Binder design against a putative bacterial transcriptional regulator

The target is a putative bacterial transcriptional regulator with C-terminal CBS domains, possibly represented here by a single domain.

Target sequence: MSIAFEKLKARLLANPKVKAEYDALAPEFEIAAELLRARLRAGLSQAELAARMGTSQSTIARLENGQTLPSTKTLLRFAEATGSKMHVRLSAA

Starting minibinder: DEEEEEEEDEEIDYEKLGEKIEKIIAAGHTKIAVKMLFYVEFYADGDISKKTLKAQMEKLVEEFNQ

The predicted pose of the binder on its target:
Amino acid sequence: MSIAFEKLKARLLANPKVKAEYDALAPEFEIAAELLRARLRAGLSQAELAARMGTSQSTIARLENGQTLPSTKTLLRFAEATGSKMHVRLSAA
Amino acid sequence: DEEEEEEEDEEIDYEKLGEKIEKIIAAGHTKIAVKMLFYVEFYADGDISKKTLKAQMEKLVEEFNQ
Repeated sequence: MSIAFEKLKARLLANPKVKAEYDALAPEFEIAAELLRARLRAGLSQAELAARMGTSQSTIARLENGQTLPSTKTLLRFAEATGSKMHVRLSAA
Repeated sequence: DEEEEEEEDEEIDYEKLGEKIEKIIAAGHTKIAVKMLFYVEFYADGDISKKTLKAQMEKLVEEFNQ
């Protein structure tokens, strides 16, 4: 347990250029985190999920690591395969 | 066994990671540094293992050094 990460994050984000880049990348990594969590809630390995989706384990890994932005079609297939529902919300800034 | 707080953290040295990330920012590679920050955050949130964090950090270091 360490509040050191929170201090590190706050220190880095105090730089406006870092903050802007963080905000620009945040949706991709937030989606990646949600995909990982959905698979874990379903009790599936990456290989098992890949089989359900008709794709490769490496494709699942790239999606869950934020290495690519999934299409809406991919998100829906991921949600179906994990027993999840997709909800999208855009909130005022 | 009343206090296990001495074994949860795990050997990840956030101060050293921060110094590495700051060097990459100073070199003008802010996007790589921010990706590193996201993976450290995933680890801190319990979303990925230490092994996965190290693997992703190594890939980003490789990208920085190209």

All structures and binding effects described here are predicted by computation, not measured.

Round 1 introduces Phe38Leu and Gln56Arg into the binder. Phe38, in helix 2, lies against the target's Tyr22, Leu25, Ala26 and Phe29, while Gln56, in helix 3, hydrogen-bonds to target Gln67. Computed binding goes up, and this design becomes the template, the best so far and the basis for further mutations. Leu38 keeps the same partners, suggesting that this hydrophobic patch needs no aromatic ring, and Arg56 rests on target Asn65. Either mutation could supply the gain.

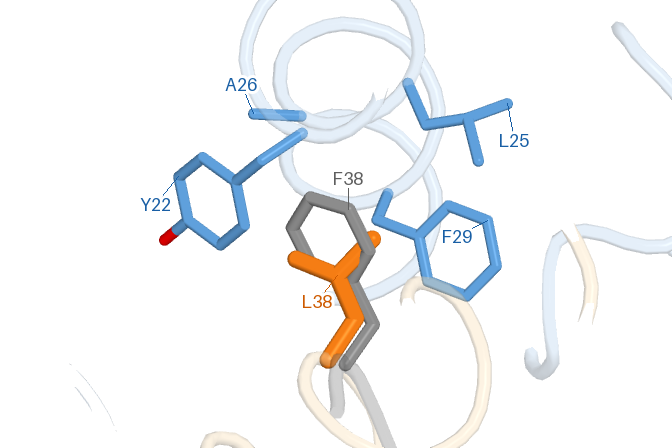
Phe38Leu beside target Tyr22, Leu25, Ala26 and Phe29, with the old side chain gray, the new one orange and target residues blue. Each close-up shows one of several predicted models, with close polar atoms joined by dashes; only those that persist from model to model count as bonds in the text.

Round 2 combines Val40Ala, Glu41Phe and Asp45Ile in helix 2. Val40 and Glu41 touch target Phe5, and Glu41 also forms a salt bridge with Lys9 and a hydrogen bond with Tyr22. Asp45 has no steady partner. The predicted effect is strongly negative. Ala40 and Phe41 still meet the target's Phe5, and Ile45 grazes its Arg37. Phenylalanine cannot replace the polar bonds of Glu41, a plausible part of the cost.

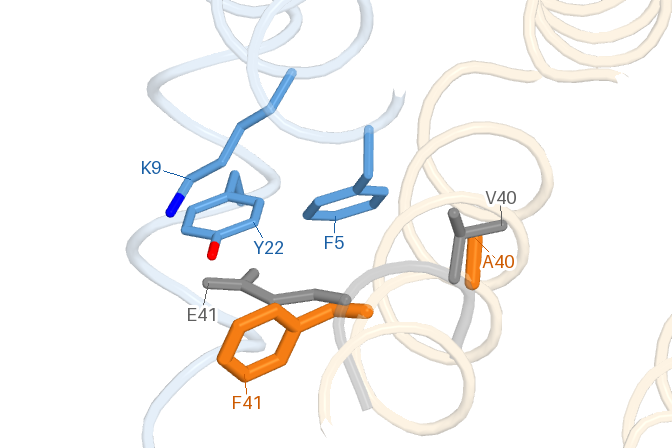
Glu41Phe and Val40Ala with target Phe5, Lys9 and Tyr22.

Round 3 brings Glu22Tyr, Val40Phe and Lys59His. Glu22, in helix 1, pairs with target Arg11 and touches Leu12, Val40 meets target Phe5, and Lys59 makes no lasting contact. The variant scores below the template. Both new rings keep the old neighbors, but Tyr22 cannot form the salt bridge. The missing charge or the added bulk at 40 may be responsible.

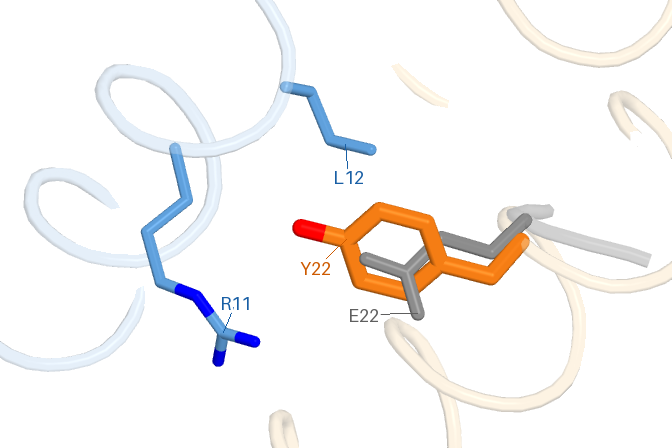
Glu22Tyr with target Arg11 and Leu12.

Round 4 tests Tyr14His, Glu19Lys and Phe42Pro. In helix 1, Tyr14 covers the target's Ala4, Phe5 and Leu8, and Glu19 brushes its Arg11. In helix 2, Phe42 contacts target Phe29 and Ala33. By the model, this design is far less likely to bind. His14 misses target Leu8, Lys19 finds no partner, and Pro42 only skims target Leu36. Binder Tyr39 also loses its hydrogen bond to the backbone of target Asn65, perhaps because proline distorts helix 2.

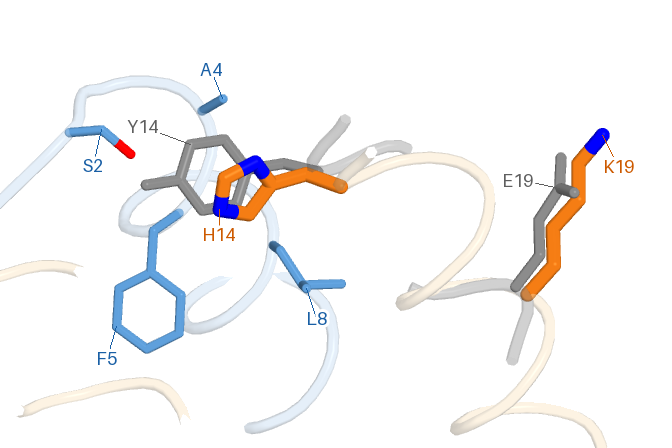
Tyr14His and Glu19Lys, shown with target Ser2, Ala4, Phe5 and Leu8.

In round 5 the mutations are Phe42Asp, Ala44Val and Asp47Trp. Besides the nonpolar contacts of Phe42, they involve Ala44, against target Phe5, and the loop residue Asp47, paired with target Arg37. Computed binding falls sharply. Val44 keeps its partner, Trp47 leans on target Arg37 without a salt bridge, and Asp42 hardly reaches target Phe29. Removing a matched charge while placing another beside a hydrophobic surface probably costs on both counts.

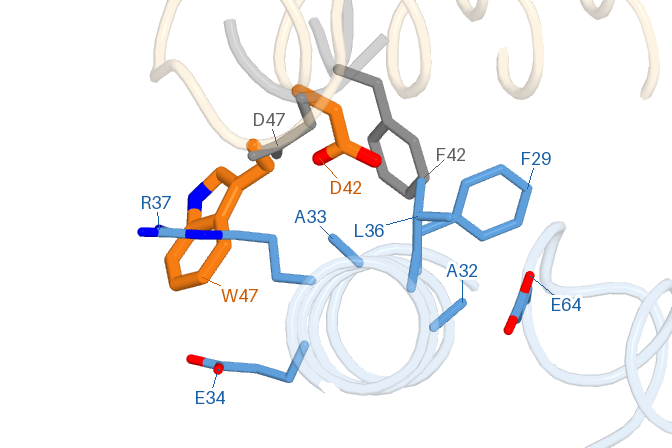
Asp47Trp and Phe42Asp with target residues including Phe29, Ala33 and Arg37.

Round 6 makes Glu22Asp, Lys35Ser and Val40Leu, at positions facing the target's Arg11 and Leu12, its Phe29, and its Phe5, respectively. The combination is expected to hurt. Asp22 holds the salt bridge but leaves target Leu12, and Leu40 stays on target Phe5. Ser35 scarcely meets target Phe29, so losing lysine's long hydrocarbon stem may matter, as may enlarging residue 40.

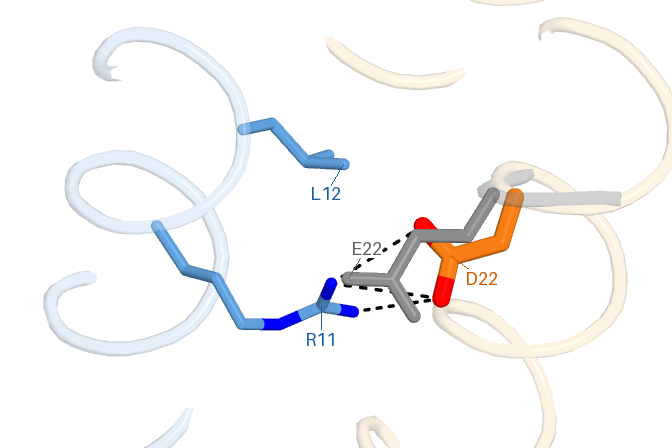
Glu22Asp with target Arg11 and Leu12.

Round 7 pairs Glu22Asp with Glu41Arg, replacing the glutamates that bridge to target Arg11 and Lys9. Computed binding is essentially unchanged. Asp22 again keeps its salt bridge. Arg41 sits near the like charge of target Lys9, but retains the target's Phe5 and the hydrogen bond to its Tyr22, and gains a salt bridge with its Glu30. These bonds may offset the repulsion, suggesting that polar bonding at 41 matters more than the sign of the charge.

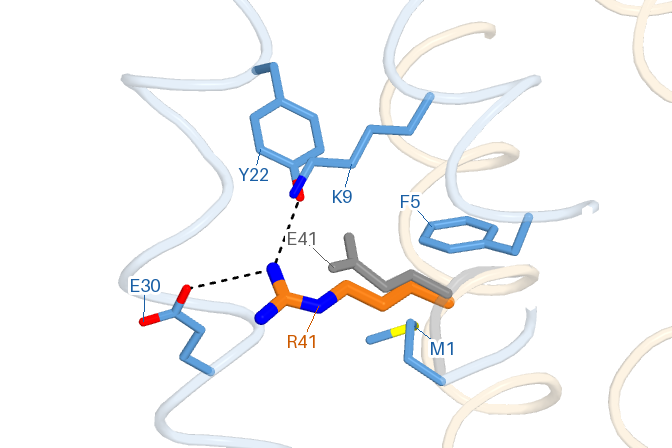
Glu41Arg among target Phe5, Lys9, Tyr22 and Glu30.

Round 8 applies Thr30Tyr, Lys31Tyr and Lys35Met to helix 2. Thr30 touches the target's Lys17, Val18 and Glu21, Lys31 its Glu21 and Leu25, and Lys35 its Phe29. The design scores below the template. Tyr30 loses target Glu21, Tyr31 keeps the old partners, and Met35 adds target Leu25. Removing two lysines may weaken attraction to the acidic residues along this target helix.

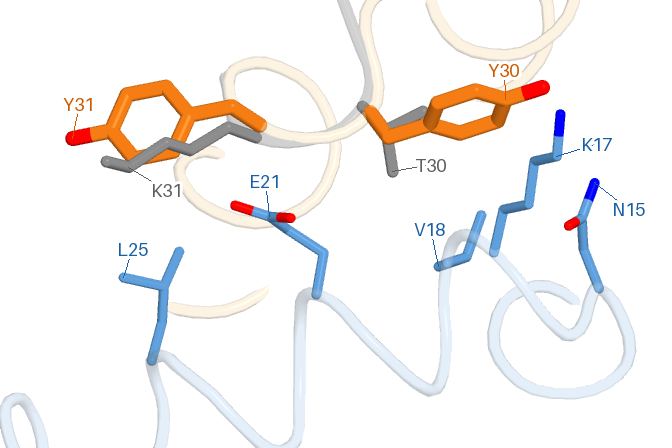
Thr30Tyr and Lys31Tyr with target Lys17, Val18, Glu21 and Leu25.

Round 9 joins Glu22Asp, at the bridge to target Arg11, with Lys35Ile and Phe42Met, whose original residues both touch target Phe29. The predicted effect is about neutral. The bridge survives and Ile35 stays on target Phe29, while Met42 keeps only target Ala33. Methionine, flexible and nonpolar, seems an acceptable substitute for the ring.

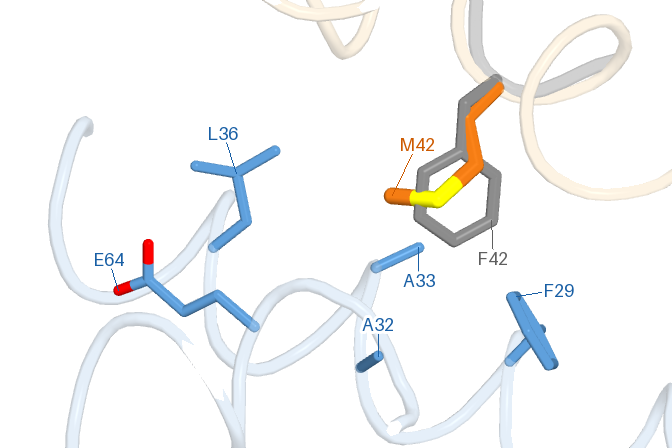
Phe42Met with target residues including Phe29, Ala33 and Leu36.

Round 10 tries Lys35Leu, Asp47Asn and Arg56Val, at residues that engage target Phe29, Arg37 and Asn65, respectively. Computed binding goes down. Leu35 moves to the target's Leu25 and Gly66, Asn47 has no steady partner, and Val56 just reaches target Leu36. The hydrogen bond from binder Tyr39 switches from the backbone of target Asn65 to that of Glu64. The binder appears to shift, possibly in part because the Arg37 salt bridge is gone.

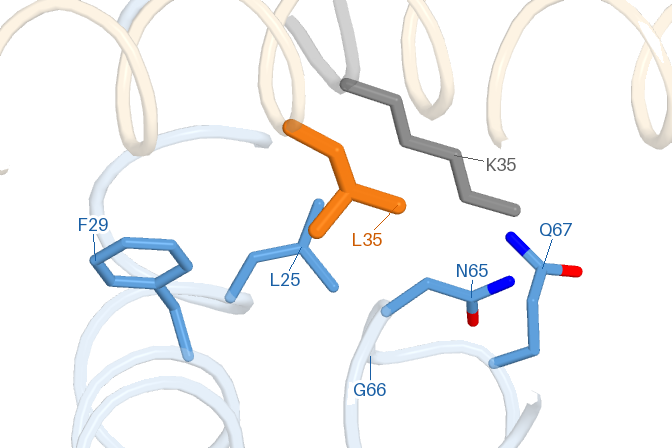
Lys35Leu with target Leu25, Phe29 and Gly66.

Round 11 consists of Phe42Gln and Asp47Tyr. Phe42 lies on the target's Phe29 and Ala33, and Asp47 pairs with its Arg37. The model rates this variant less likely to bind. Gln42 touches target Ala33 and hydrogen-bonds to the backbone of Phe29, while Tyr47 rests on target Arg37. These contacts apparently do not repay the lost salt bridge and hydrophobic packing.

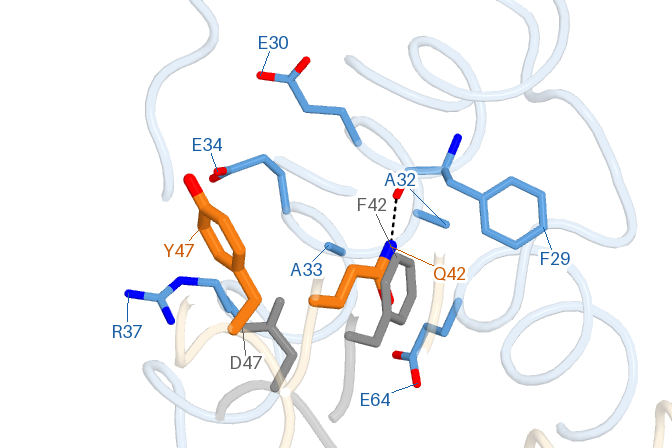
Phe42Gln and Asp47Tyr with target residues including Phe29, Ala33 and Arg37.

Round 12 introduces Tyr14Lys, Leu37Asp and Leu38Trp. Tyr14 covers the target's first helix, Leu37 nestles among its Phe5, Lys9, Leu12 and Tyr22, and Leu38 occupies the patch from its Tyr22 to Phe29. The predicted effect is negative. Lys14 hydrogen-bonds to target Ser2 but loses Leu8, and Trp38 trades target Leu25 for Glu30. Asp37 retains only target Leu12, and a carboxylate probably suits this largely nonpolar site poorly.

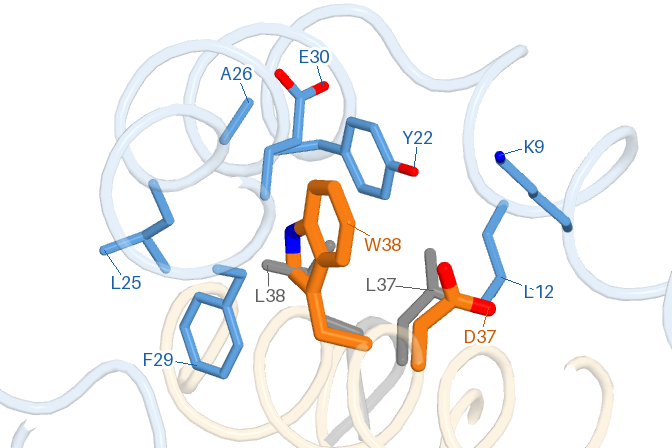
Leu38Trp and Leu37Asp with target residues including Lys9, Leu12, Tyr22 and Phe29.

Round 13 combines Glu22Asp, Phe42Met and Lys50Ser. Glu22 contacts the target's Arg11 and Leu12, Phe42 its Phe29 and Ala33, and Lys50, in helix 3, nothing steadily. This design scores above the template and replaces it, carrying all three mutations forward. Asp22 bridges to target Arg11, Met42 touches target Ala33, and Ser50 has no partner, so the contacts do not explain the gain. Comparison with round 9 points to keeping Lys35, introducing Ser50, or both.

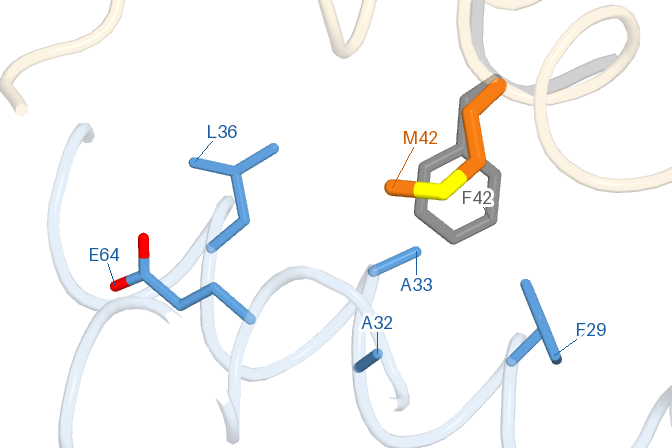
Phe42Met with target residues including Phe29, Ala32 and Ala33.

Round 14 makes Glu19Ala and Asp45Asn. Glu19 now lacks a steady partner, and Asp45 only brushes target Met1 and Arg37. Computed binding stays about level. Ala19 and Asn45 behave like the residues they replace, suggesting that these peripheral charges contribute little.

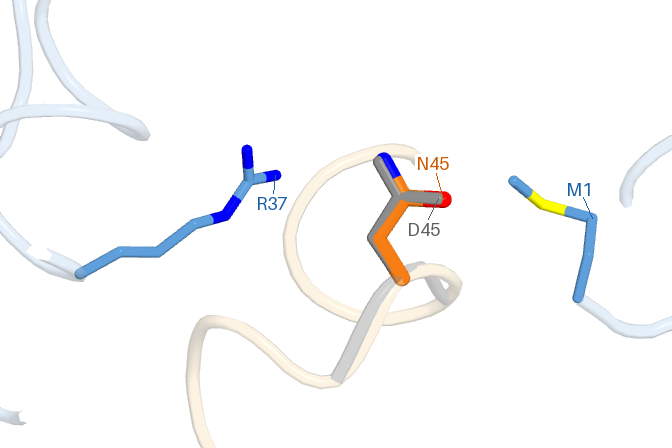
Asp45Asn with target Met1 and Arg37.

Round 15 tests Tyr14Val and Tyr39Leu. Tyr14 lies on the target's Ala4, Phe5 and Leu8, while Tyr39 touches its Phe29 and Asn65 and hydrogen-bonds to the Asn65 backbone. The pair is expected to hurt badly. Val14 keeps the same neighbors with a smaller side chain, and Leu39 keeps only target Phe29. The lost hydrogen bond is a likely cause, though reduced coverage at 14 could share the blame.

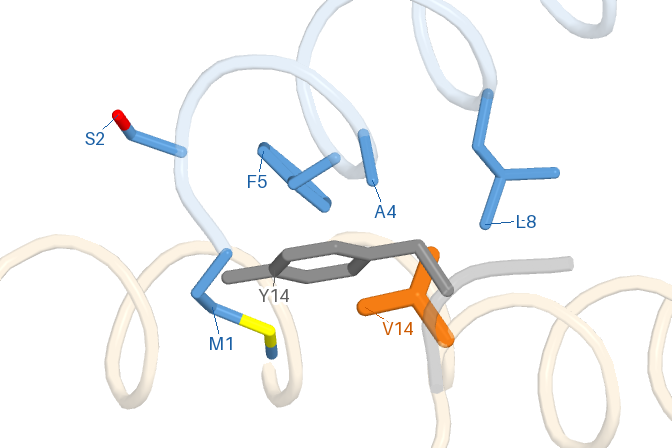
Tyr14Val with target Ala4, Phe5 and Leu8.

Round 16 couples Asp9Gly, at a loop residue with no steady target contact, with Asp45Asn at the rim near target Met1 and Arg37. The variant scores about the same as the template. Gly9 remains unengaged and Asn45 grazes target Arg37, so neither acid seems necessary.

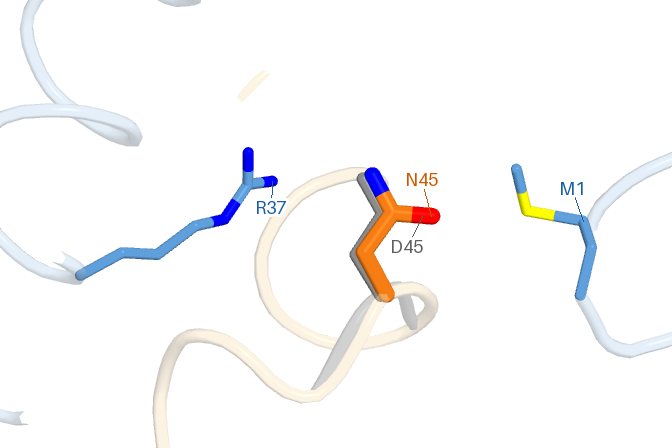
Asp45Asn beside target Met1 and Arg37.

Round 17 brings Thr30Ile and Lys31Arg. Thr30 contacts the target's Val18 and Glu21, and Lys31 its Glu21 and Leu25. The model sees no clear change in binding. Both replacements keep those partners, and Arg31 adds a salt bridge with target Glu21, which may be too exposed to water to contribute much.

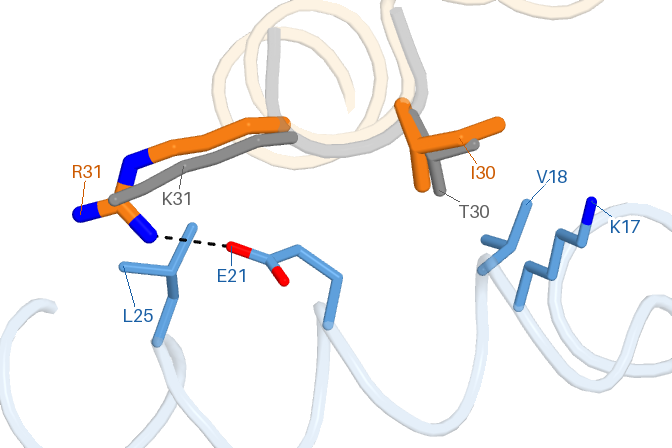
Thr30Ile and Lys31Arg with target Val18, Glu21 and Leu25.

The best design is the template from round 13, carrying Glu22Asp, Phe38Leu, Phe42Met, Lys50Ser and Gln56Arg. It scores above the starting binder, and its interface is predicted with confidence.

Final sequence: DEEEEEEEDEEIDYEKLGEKIDKIIAAGHTKIAVKMLLYVEMYADGDISSKTLKARMEKLVEEFNQ

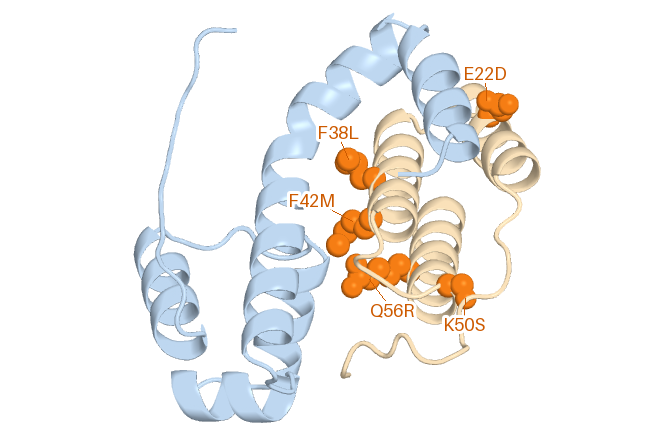
The whole final complex, with the target pale blue, the binder pale orange and side chains that differ from the start as orange spheres.

The predictions favor a binder whose helix 2 lays nonpolar side chains along the target, although mutations made in groups leave individual contributions uncertain. Val34, Leu37 and Leu38 surround target Tyr22, Val40 and Ala44 meet target Phe5, and methionine or phenylalanine at 42 covers target Ala33. From helix 1, Tyr14 covers the target's Ala4, Phe5 and Leu8, and Ile21 and Ile25 reach its Leu12 and Val18.

Around this core, the model prefers acids at 22 and 47 for target Arg11 and Arg37, tyrosine at 39 for the backbone of target Asn65, and a residue at 41 that can hydrogen-bond to target Tyr22. It also favors a long basic side chain at 31, Lys35 against target Phe29 and Arg56 against target Asn65, while positions 9, 19 and 45 appear tolerant. The predictions argue against proline or polar residues at 42, aspartate at 37, replacing either interface tyrosine, and trading a salt bridge for an aromatic ring.